A binder to this site on a DDE-type integrase/transposase/recombinase from Lactobacillaceae had to accommodate mixed chemistry. Small helical side chains, exposed hydrophobic groups and polar amides lay close together, so covering the nonpolar surface risked burying polar groups without hydrogen-bonding partners. The binder was a 118-residue nanobody, numbered here sequentially along its chain. All structures and outcomes were computed, and the descriptions of binding express predicted interface quality that no experiment has tested.

Target sequence: HLHDLSGVWQTDITYIQLTNHKWVYLATVLDPEKRKVLGYKIGNTRTAELATSALQMALDKHRKPLIIHSDMGSQYTSAEFNIKCQNYGLKHSYSLKGHPYDNG

Starting nanobody: QVQLVESGGGLVQPGGSLRLSCAASGFTFSKSDMNWYRQVPGQGLEWVTSIYPNKPPLYADSVKGRFTVSRDNPKSTVSLQMNSLKPEDTGVYYCMATIFRGTPTNHWGQGTQVTVSS

Predicted starting complex, target first:
């Protein structure tokens, strides 16, 4: 039902504070037009696997988008994430918050 | 101070070849993941290839069979051999290092222009 309106998914990793000094990472994939979470993964490390797992959950349950959008964090610039997008025919778009000159 | 300096870009005709080089300093090169990206006019930033300390390199489908990435750890250099170049390969090519010091961080060079035009 929702696939008729889908064209762009956004993915991001955030921190969740559990207790004092204990944090976990939450990777999410969402439909920004509908503000609906389509997939997620919680883990102890901010890795490419966390990002690809969240995307896989969304792909397993929903018709794929044309575009997946992310920031330029190491998990999203990883070959693993880009190959996953490639295998599903997704265009991977990056936000330019971390302009290349700013990172060098 | 991490530094990445790309070189070897230029103007080339379709079907031609170029070899890009990225000189790295300021980190333990042999333990870092090295990457090439390109900024294609009108299409944004695109992953091209990654090369690792201890596993085979990976390539975007659009460049497989035409591009070969290599690293020279003693010289702290990554190279990208680009053969059978096409107009769609035109763009600014960036070297990027992912450095693992606890949390992985990305470090980008200034880029080198590759123009493929007849």
């Amino acid at each position: 039902h929702l696939h008729d309106l889908s064209g762009v998914w956004q993915t991001d990793i955030t921190y969740i504070q559990l207790t004092n000094h204990k944090w976990v990472y939450l990777a999410t994939v969402l439909d920004p037009e509908k503000r609906k979470v389509l997939g997620y993964k919680i883990g102890n490390t901010r890795t490419a696997e966390l990002a690809t797992s969240a995307l896989q959950m969304a792909l397993d349950k929903h018709r794929k988008p044309l575009i997946i959008h992310s920031d330029m964090g190491s998990q999203y610039t990883s070959a693993e994430f880009n190959i996953k997008c490639q295998n599903y025919g997704l265009k991977h778009s990056y936000s330019l918050k971390g302009h290349p000159y700013d990172n060098g | 101070q991490v530094q990445l300096v790309e070189s070897g870009g230029g103007l080339v005709q379709p079907g031609g070849s170029l070899r890009l080089s990225c000189a790295a300093s300021g980190f333990t090169f042999s333990k870092s993941d090295m990457n090439w990206y390109r900024q294609v006019p009108g299409q944004g930033l695109e992953w091209v290839t990654s090369i690792y300390p201890n596993k085979p390199p990976l390539y975007a489908d659009s460049v497989k069979g035409r591009f070969t990435v290599s690293r020279d750890n003693p010289k702290s250099t990554v190279s990208l051999q680009m053969n059978s170049l096409k107009p769609e390969d035109t763009g600014v090519y960036y070297c990027m290092a992912t450095i693992f010091r606890g949390t992985p961080t990305n470090h980008w060079g200034q880029g080198t222009q590759v123009t493929v035009s007849s």

Much of the starting interface came from the nanobody's framework. Its Tyr37 hydrogen-bonded to the backbone of target Thr77, Trp47 lay against target Ala79, Asn82 and Ile83, and Asp61 hydrogen-bonded to target Gln86. Binder Leu45 and Trp108 covered target Met72, and the CDR2 and CDR3 loops supplied further contacts.

## Mutant 1: P104K

After P104K, the nanobody was predicted to hold the target far more loosely than the starting design did. Pro104, in CDR3, had rested against target Ser74, but with lysine no reliable complex emerged. Exchanging a rigid ring for a flexible, charged chain may have disturbed the loop's shape.

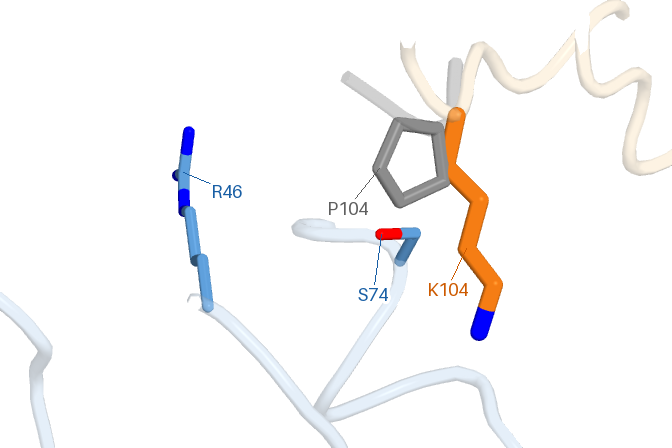
P104K near target Arg46 and Ser74, with the old side chain in gray, the new one in orange and target residues in blue. Here and below, any dashes link polar atoms that lie close in one sampled model; the text counts only contacts that most of the models share.

## Mutant 2: P104W

P104W was computed to be highly unfavorable for binding relative to the starting design. Tryptophan offered more nonpolar surface to target Ser74, yet the binding mode became uncertain. As lysine had also fared badly, proline's compactness or backbone restraint probably mattered more than hydrophobicity.

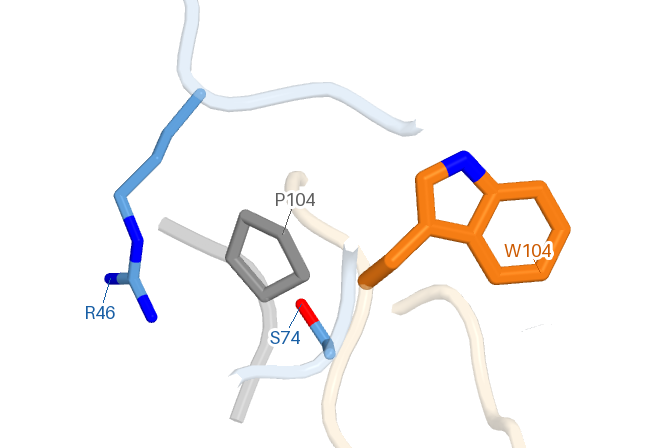
P104W beside target Arg46 and Ser74.

## Mutant 3: S50I

The prediction was that S50I greatly weakened binding compared with the starting design. Ser50, in CDR2, had only grazed target Ala79, and the isoleucine mutant could not be placed with confidence. A branched hydrocarbon might seem a natural partner for alanine, but there may have been no room for it.

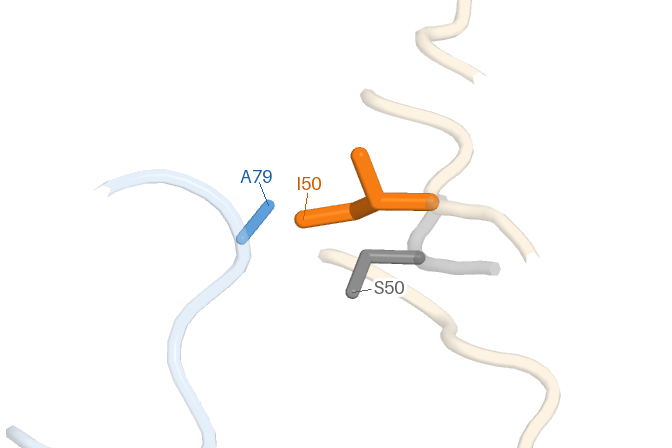
S50I beside target Ala79.

## Mutant 4: N54D/L58Y

With N54D/L58Y, the modelled grip on the target was far tighter than that of the starting design. Both positions lay in CDR2. Residue 54 made no persistent target contact in either form, while Tyr58 packed on target Ala79 and Ile83 as leucine had.

The gains appeared elsewhere: binder Tyr37 formed a hydrogen bond to target Tyr94, and binder Tyr52 settled against target Ala79 and hydrogen-bonded to its backbone. The broader ring at 58 may have seated the nanobody differently, although this pair could not apportion the credit. Both replacements were carried forward in the best design so far.

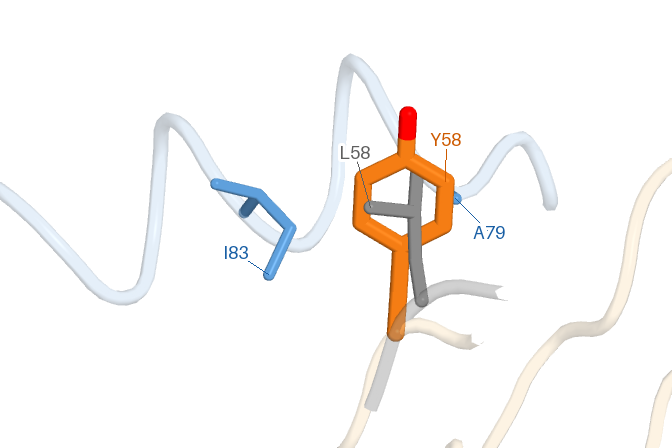
L58Y beside target Ala79 and Ile83.

## Mutant 5: N106V

N106V was strongly unfavorable for predicted binding against the best design so far. Asn106, in CDR3, had hydrogen-bonded to the target's Met72 backbone and to its Thr77, while packing on its Ser74. Valine's side chain can neither donate nor accept such bonds, which plausibly explained why no dependable pose remained.

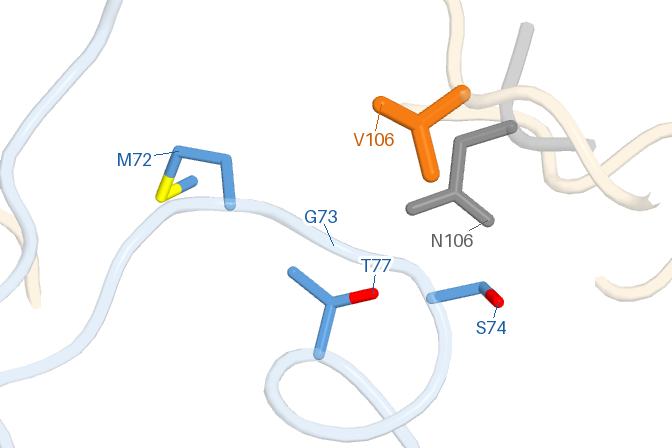
N106V among target Met72, Gly73, Ser74 and Thr77.

## Mutant 6: M96N/T98H

M96N/T98H was expected to weaken binding sharply relative to the best design so far. In CDR3, Met96 had packed on target Thr77, and Thr98 had brushed target Ser74 and Thr77. The mutant's position on the target was unresolved. Either the loss of methionine's nonpolar reach or the added imidazole ring could have been responsible.

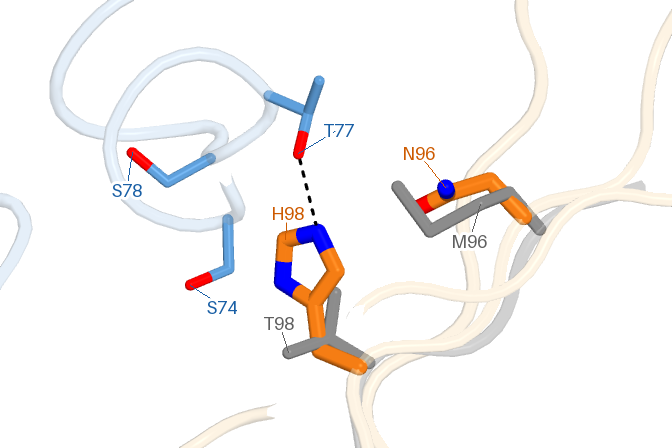
M96N/T98H near target Ser74, Thr77 and Ser78.

## Mutant 7: S50H/Y59D

After S50H/Y59D, the computed association was much looser than in the best design so far. No trustworthy arrangement was found for this CDR2 pair. Histidine again added bulk where Ser50 had skimmed target Ala79. Binder Tyr59 had hydrogen-bonded to target Gln86 through its backbone, so any harm from aspartate was probably indirect.

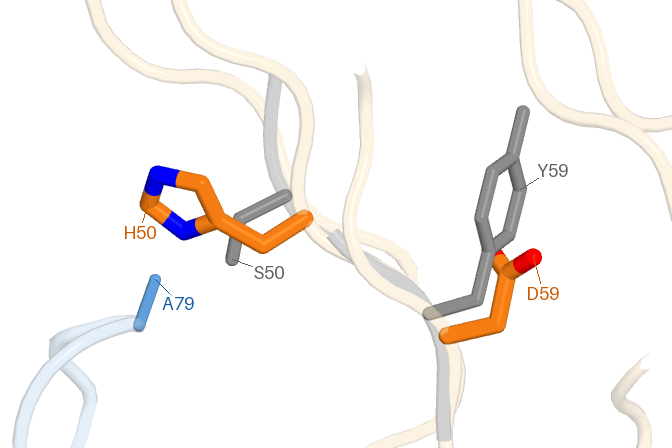
S50H/Y59D, with target Ala79 drawn.

## Mutant 8: S50R/N106T

S50R/N106T was unfavorable for modelled binding compared with the best design so far. The nanobody adopted a different pose. Its Arg50 packed against target Asp12 and formed a salt bridge with it, in place of serine's light contact with Ala79. Its Thr106 hydrogen-bonded to the backbone of target Arg35, abandoning Met72, Ser74 and Thr77. The new polar contacts apparently did not repay the loss of the original arrangement.

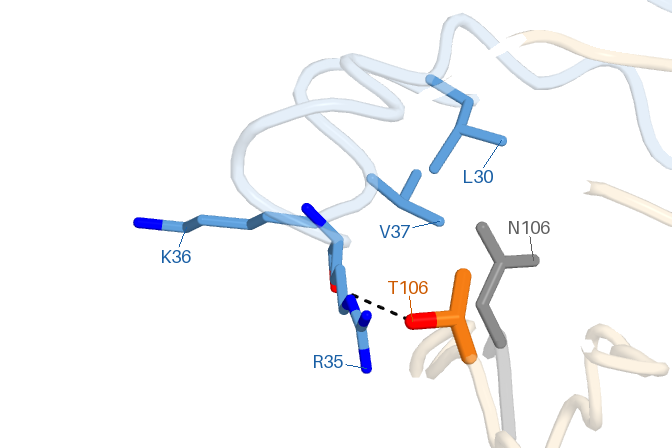
N106T near target Leu30, Arg35, Lys36 and Val37, with the old binder laid onto the new pose.

## Mutant 9: Y58R

Y58R was predicted to weaken binding relative to the best design so far. Arginine still packed on target Ala79 and Ile83, presumably through its aliphatic stem. However, binder Tyr37 lost its hydrogen bond to target Tyr94, and binder Tyr52 lost both its bond to Ala79 and its packing there. These were the contacts gained with N54D/L58Y. Since Asp54 was still present, their loss suggested that Tyr58 had supported them.

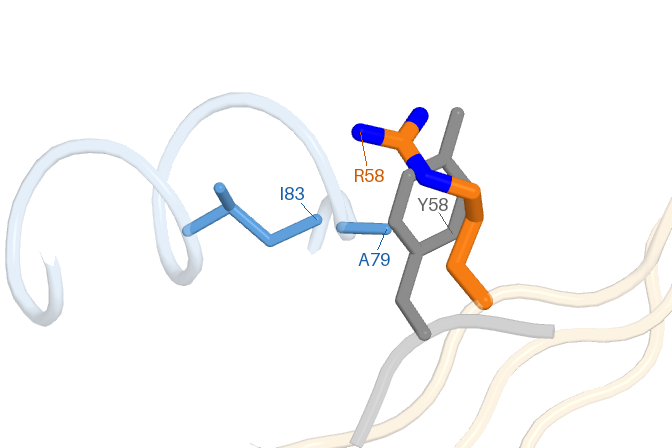
Y58R beside target Ala79 and Ile83.

## Mutant 10: Y52F

After Y52F, the nanobody was expected to hold on far less tightly than the best design so far. Tyr52, in CDR2, had packed on target Ala79 and hydrogen-bonded to its backbone. Phenylalanine removed only the hydroxyl, yet left the complex poorly defined, implying that this group helped anchor the loop.

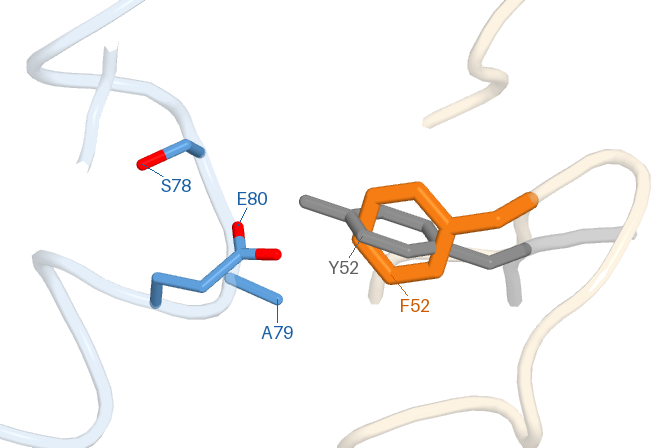
Y52F near target Ser78, Ala79 and Glu80.

## Mutant 11: Y58P

Y58P was markedly unfavorable for computed binding against the best design so far. Proline kept the contact with target Ile83 but no longer reached Ala79. Binder Tyr37 lost its packing and hydrogen bond with target Tyr94, and binder Tyr52 lost its bond to the Ala79 backbone. The small ring probably covered too little of the helix and may also have distorted the binder's backbone.

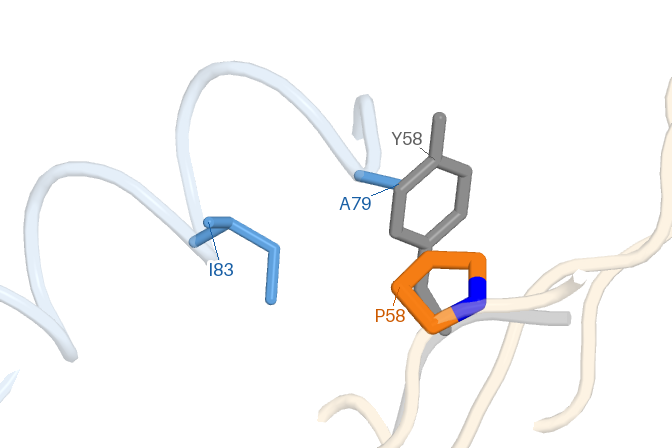
Y58P beside target Ala79 and Ile83.

## Mutant 12: T98F/P104D

The calculations indicated that T98F/P104D weakened binding severely compared with the best design so far. No credible pose was obtained. Phenylalanine put a large ring where binder Thr98 had just reached target Ser74 and Thr77, and aspartate removed the proline that had lain on Ser74. The result agreed with the earlier losses at 104, but did not isolate either replacement.

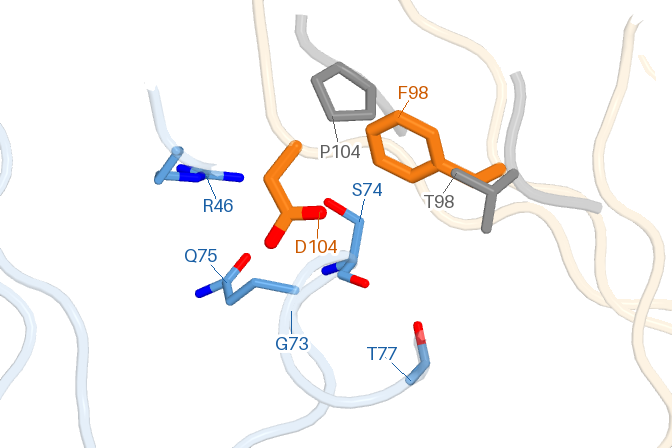
T98F/P104D near target Arg46, Gly73, Ser74, Gln75 and Thr77, with the mutant laid onto the earlier design's pose.

## Mutant 13: T98I

With T98I, the predicted hold was much looser than that of the best design so far. Isoleucine retained threonine's glancing contacts with target Ser74 and Thr77 and added another with Ser78. These contacts did not explain so large a decline, though a bigger, wholly nonpolar group may have suited three hydroxyl-bearing neighbors poorly.

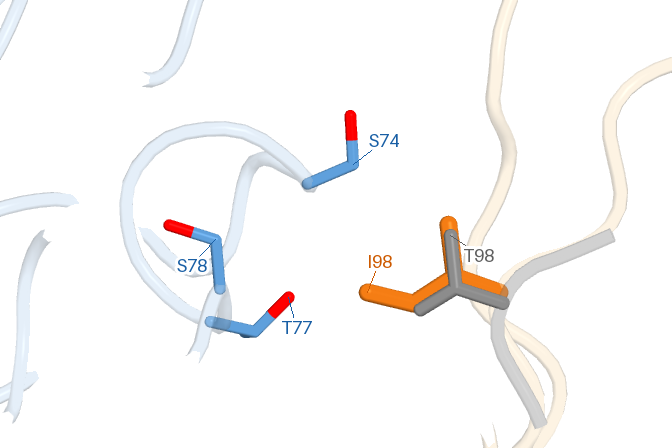
T98I near target Ser74, Thr77 and Ser78.

## Mutant 14: N106G

N106G was very unfavorable for expected binding relative to the best design so far. Glycine kept none of asparagine's contacts with target Met72, Ser74 and Thr77, and binder Tyr58 also lost its packing on target Ile83. Because glycine adds no bulk, this result pointed to the missing amide as the problem shared with valine.

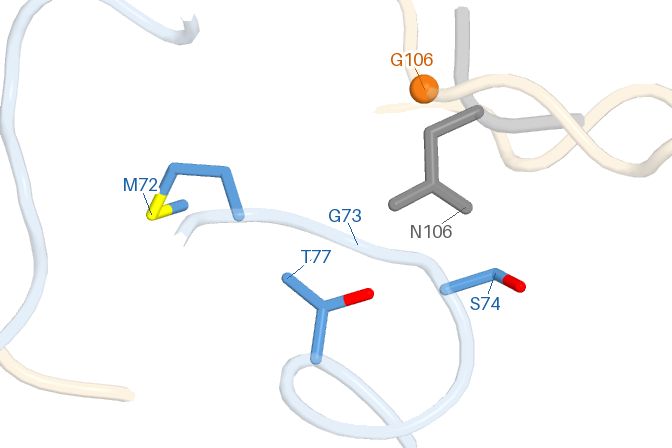
N106G among target Met72, Gly73, Ser74 and Thr77.

## Mutant 15: Y58F/N106I

Y58F/N106I was modelled as greatly weakening binding compared with the best design so far. The mutant had no well-supported placement. Phenylalanine preserved the ring that had covered target Ala79 and Ile83, whereas isoleucine removed the amide that had bonded to target Met72 and Thr77. The latter change could have sufficed, so the value of the Tyr58 hydroxyl remained unknown.

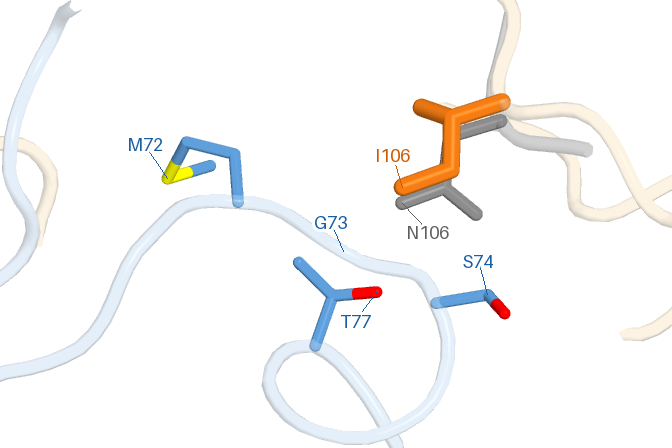
N106I near target Met72, Gly73, Ser74 and Thr77, with the mutant laid onto the earlier design's pose.

## Mutant 16: D33Y

After D33Y, the nanobody was predicted to hold the target more tightly than the best design so far did. Neither aspartate nor tyrosine at this CDR1 position touched the target consistently, so direct contacts offered no explanation. Removing a charge or adding a ring may have steadied neighboring loops. The replacement was carried forward.

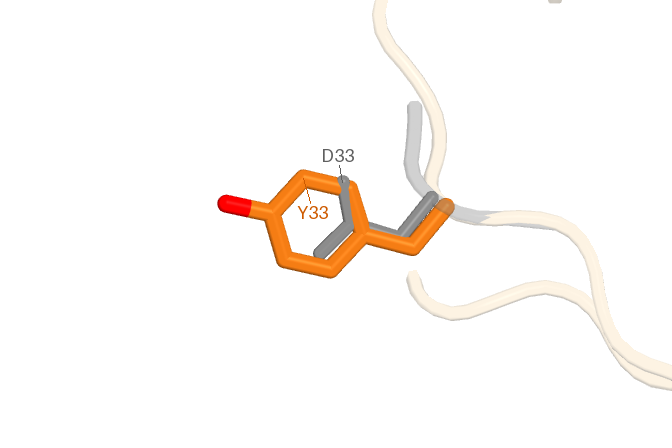
D33Y, with no target residue close enough to be drawn.

## Mutant 17: N35R/Y59H

N35R/Y59H was computed to be highly unfavorable for binding against the best design so far, which now included Tyr33. Binder Asn35, in CDR1, had lightly touched target Thr77, and the backbone of binder Tyr59 had bonded to target Gln86. The mutant yielded no convincing complex. Arginine may have crowded the interface, or histidine may have unsettled CDR2.

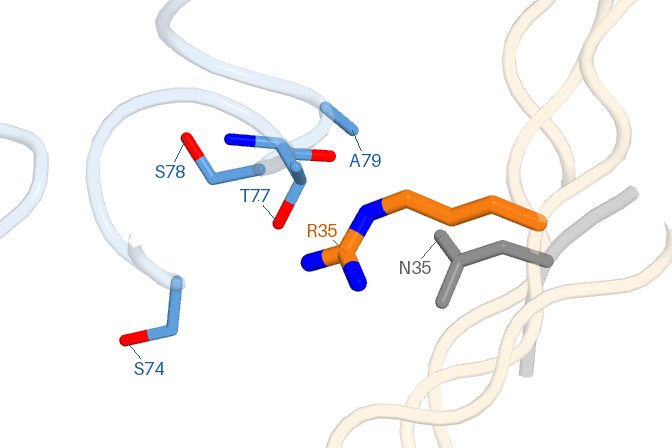
N35R near target Ser74, Thr77, Ser78 and Ala79.

## The resulting design and the target's preferences

The best design overall was D33Y/N54D/L58Y, with a confidently modelled interface and far better predicted binding than the starting nanobody.

Final nanobody: QVQLVESGGGLVQPGGSLRLSCAASGFTFSKSYMNWYRQVPGQGLEWVTSIYPDKPPYYADSVKGRFTVSRDNPKSTVSLQMNSLKPEDTGVYYCMATIFRGTPTNHWGQGTQVTVSS

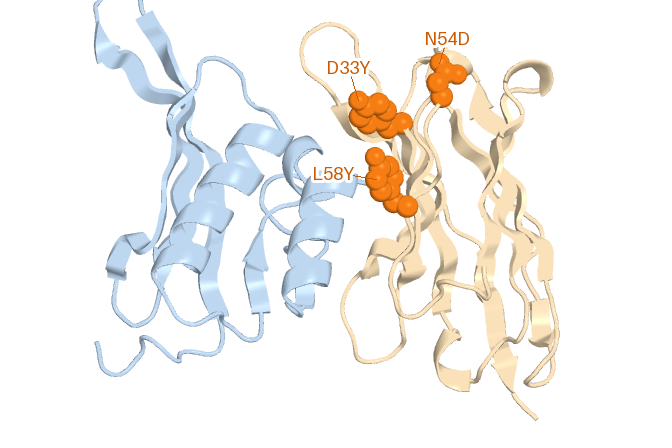
The whole final complex, with the target in pale blue, the binder in pale orange and side chains that differ from the start as orange spheres.

The predictions favored aromatic coverage of the target helix around Ala79 and Ile83, combined with well-placed hydrogen bonds. Tyrosine at binder position 58 outperformed arginine and proline. Binder position 52 called for tyrosine with its hydroxyl, and in the final model this residue bonded to both Glu80 and the Ala79 backbone of the target. In CDR3, the predictions favored Asn106, whose amide suited target Met72 and Thr77, and Pro104 against target Ser74. They also favored Tyr33, for reasons the contacts left open.

The binder's framework carried much of the remainder: Tyr37 on target Thr77 and Tyr94, Trp47 on Asn82 and Ile83, Leu45 and Trp108 on Met72, and Asp61 on Gln86. These positions were never varied, while binder Asn35, Asp54, Tyr59 and Met96 were changed only in pairs, leaving their individual requirements uncertain.

The changes to avoid, by these predictions, were loss of the binder's Tyr52 hydroxyl, Asn106 amide or Pro104 ring, and enlargement of its Ser50 or Thr98. At those last two positions the models favored small polar side chains, even though they made only marginal contact with the target.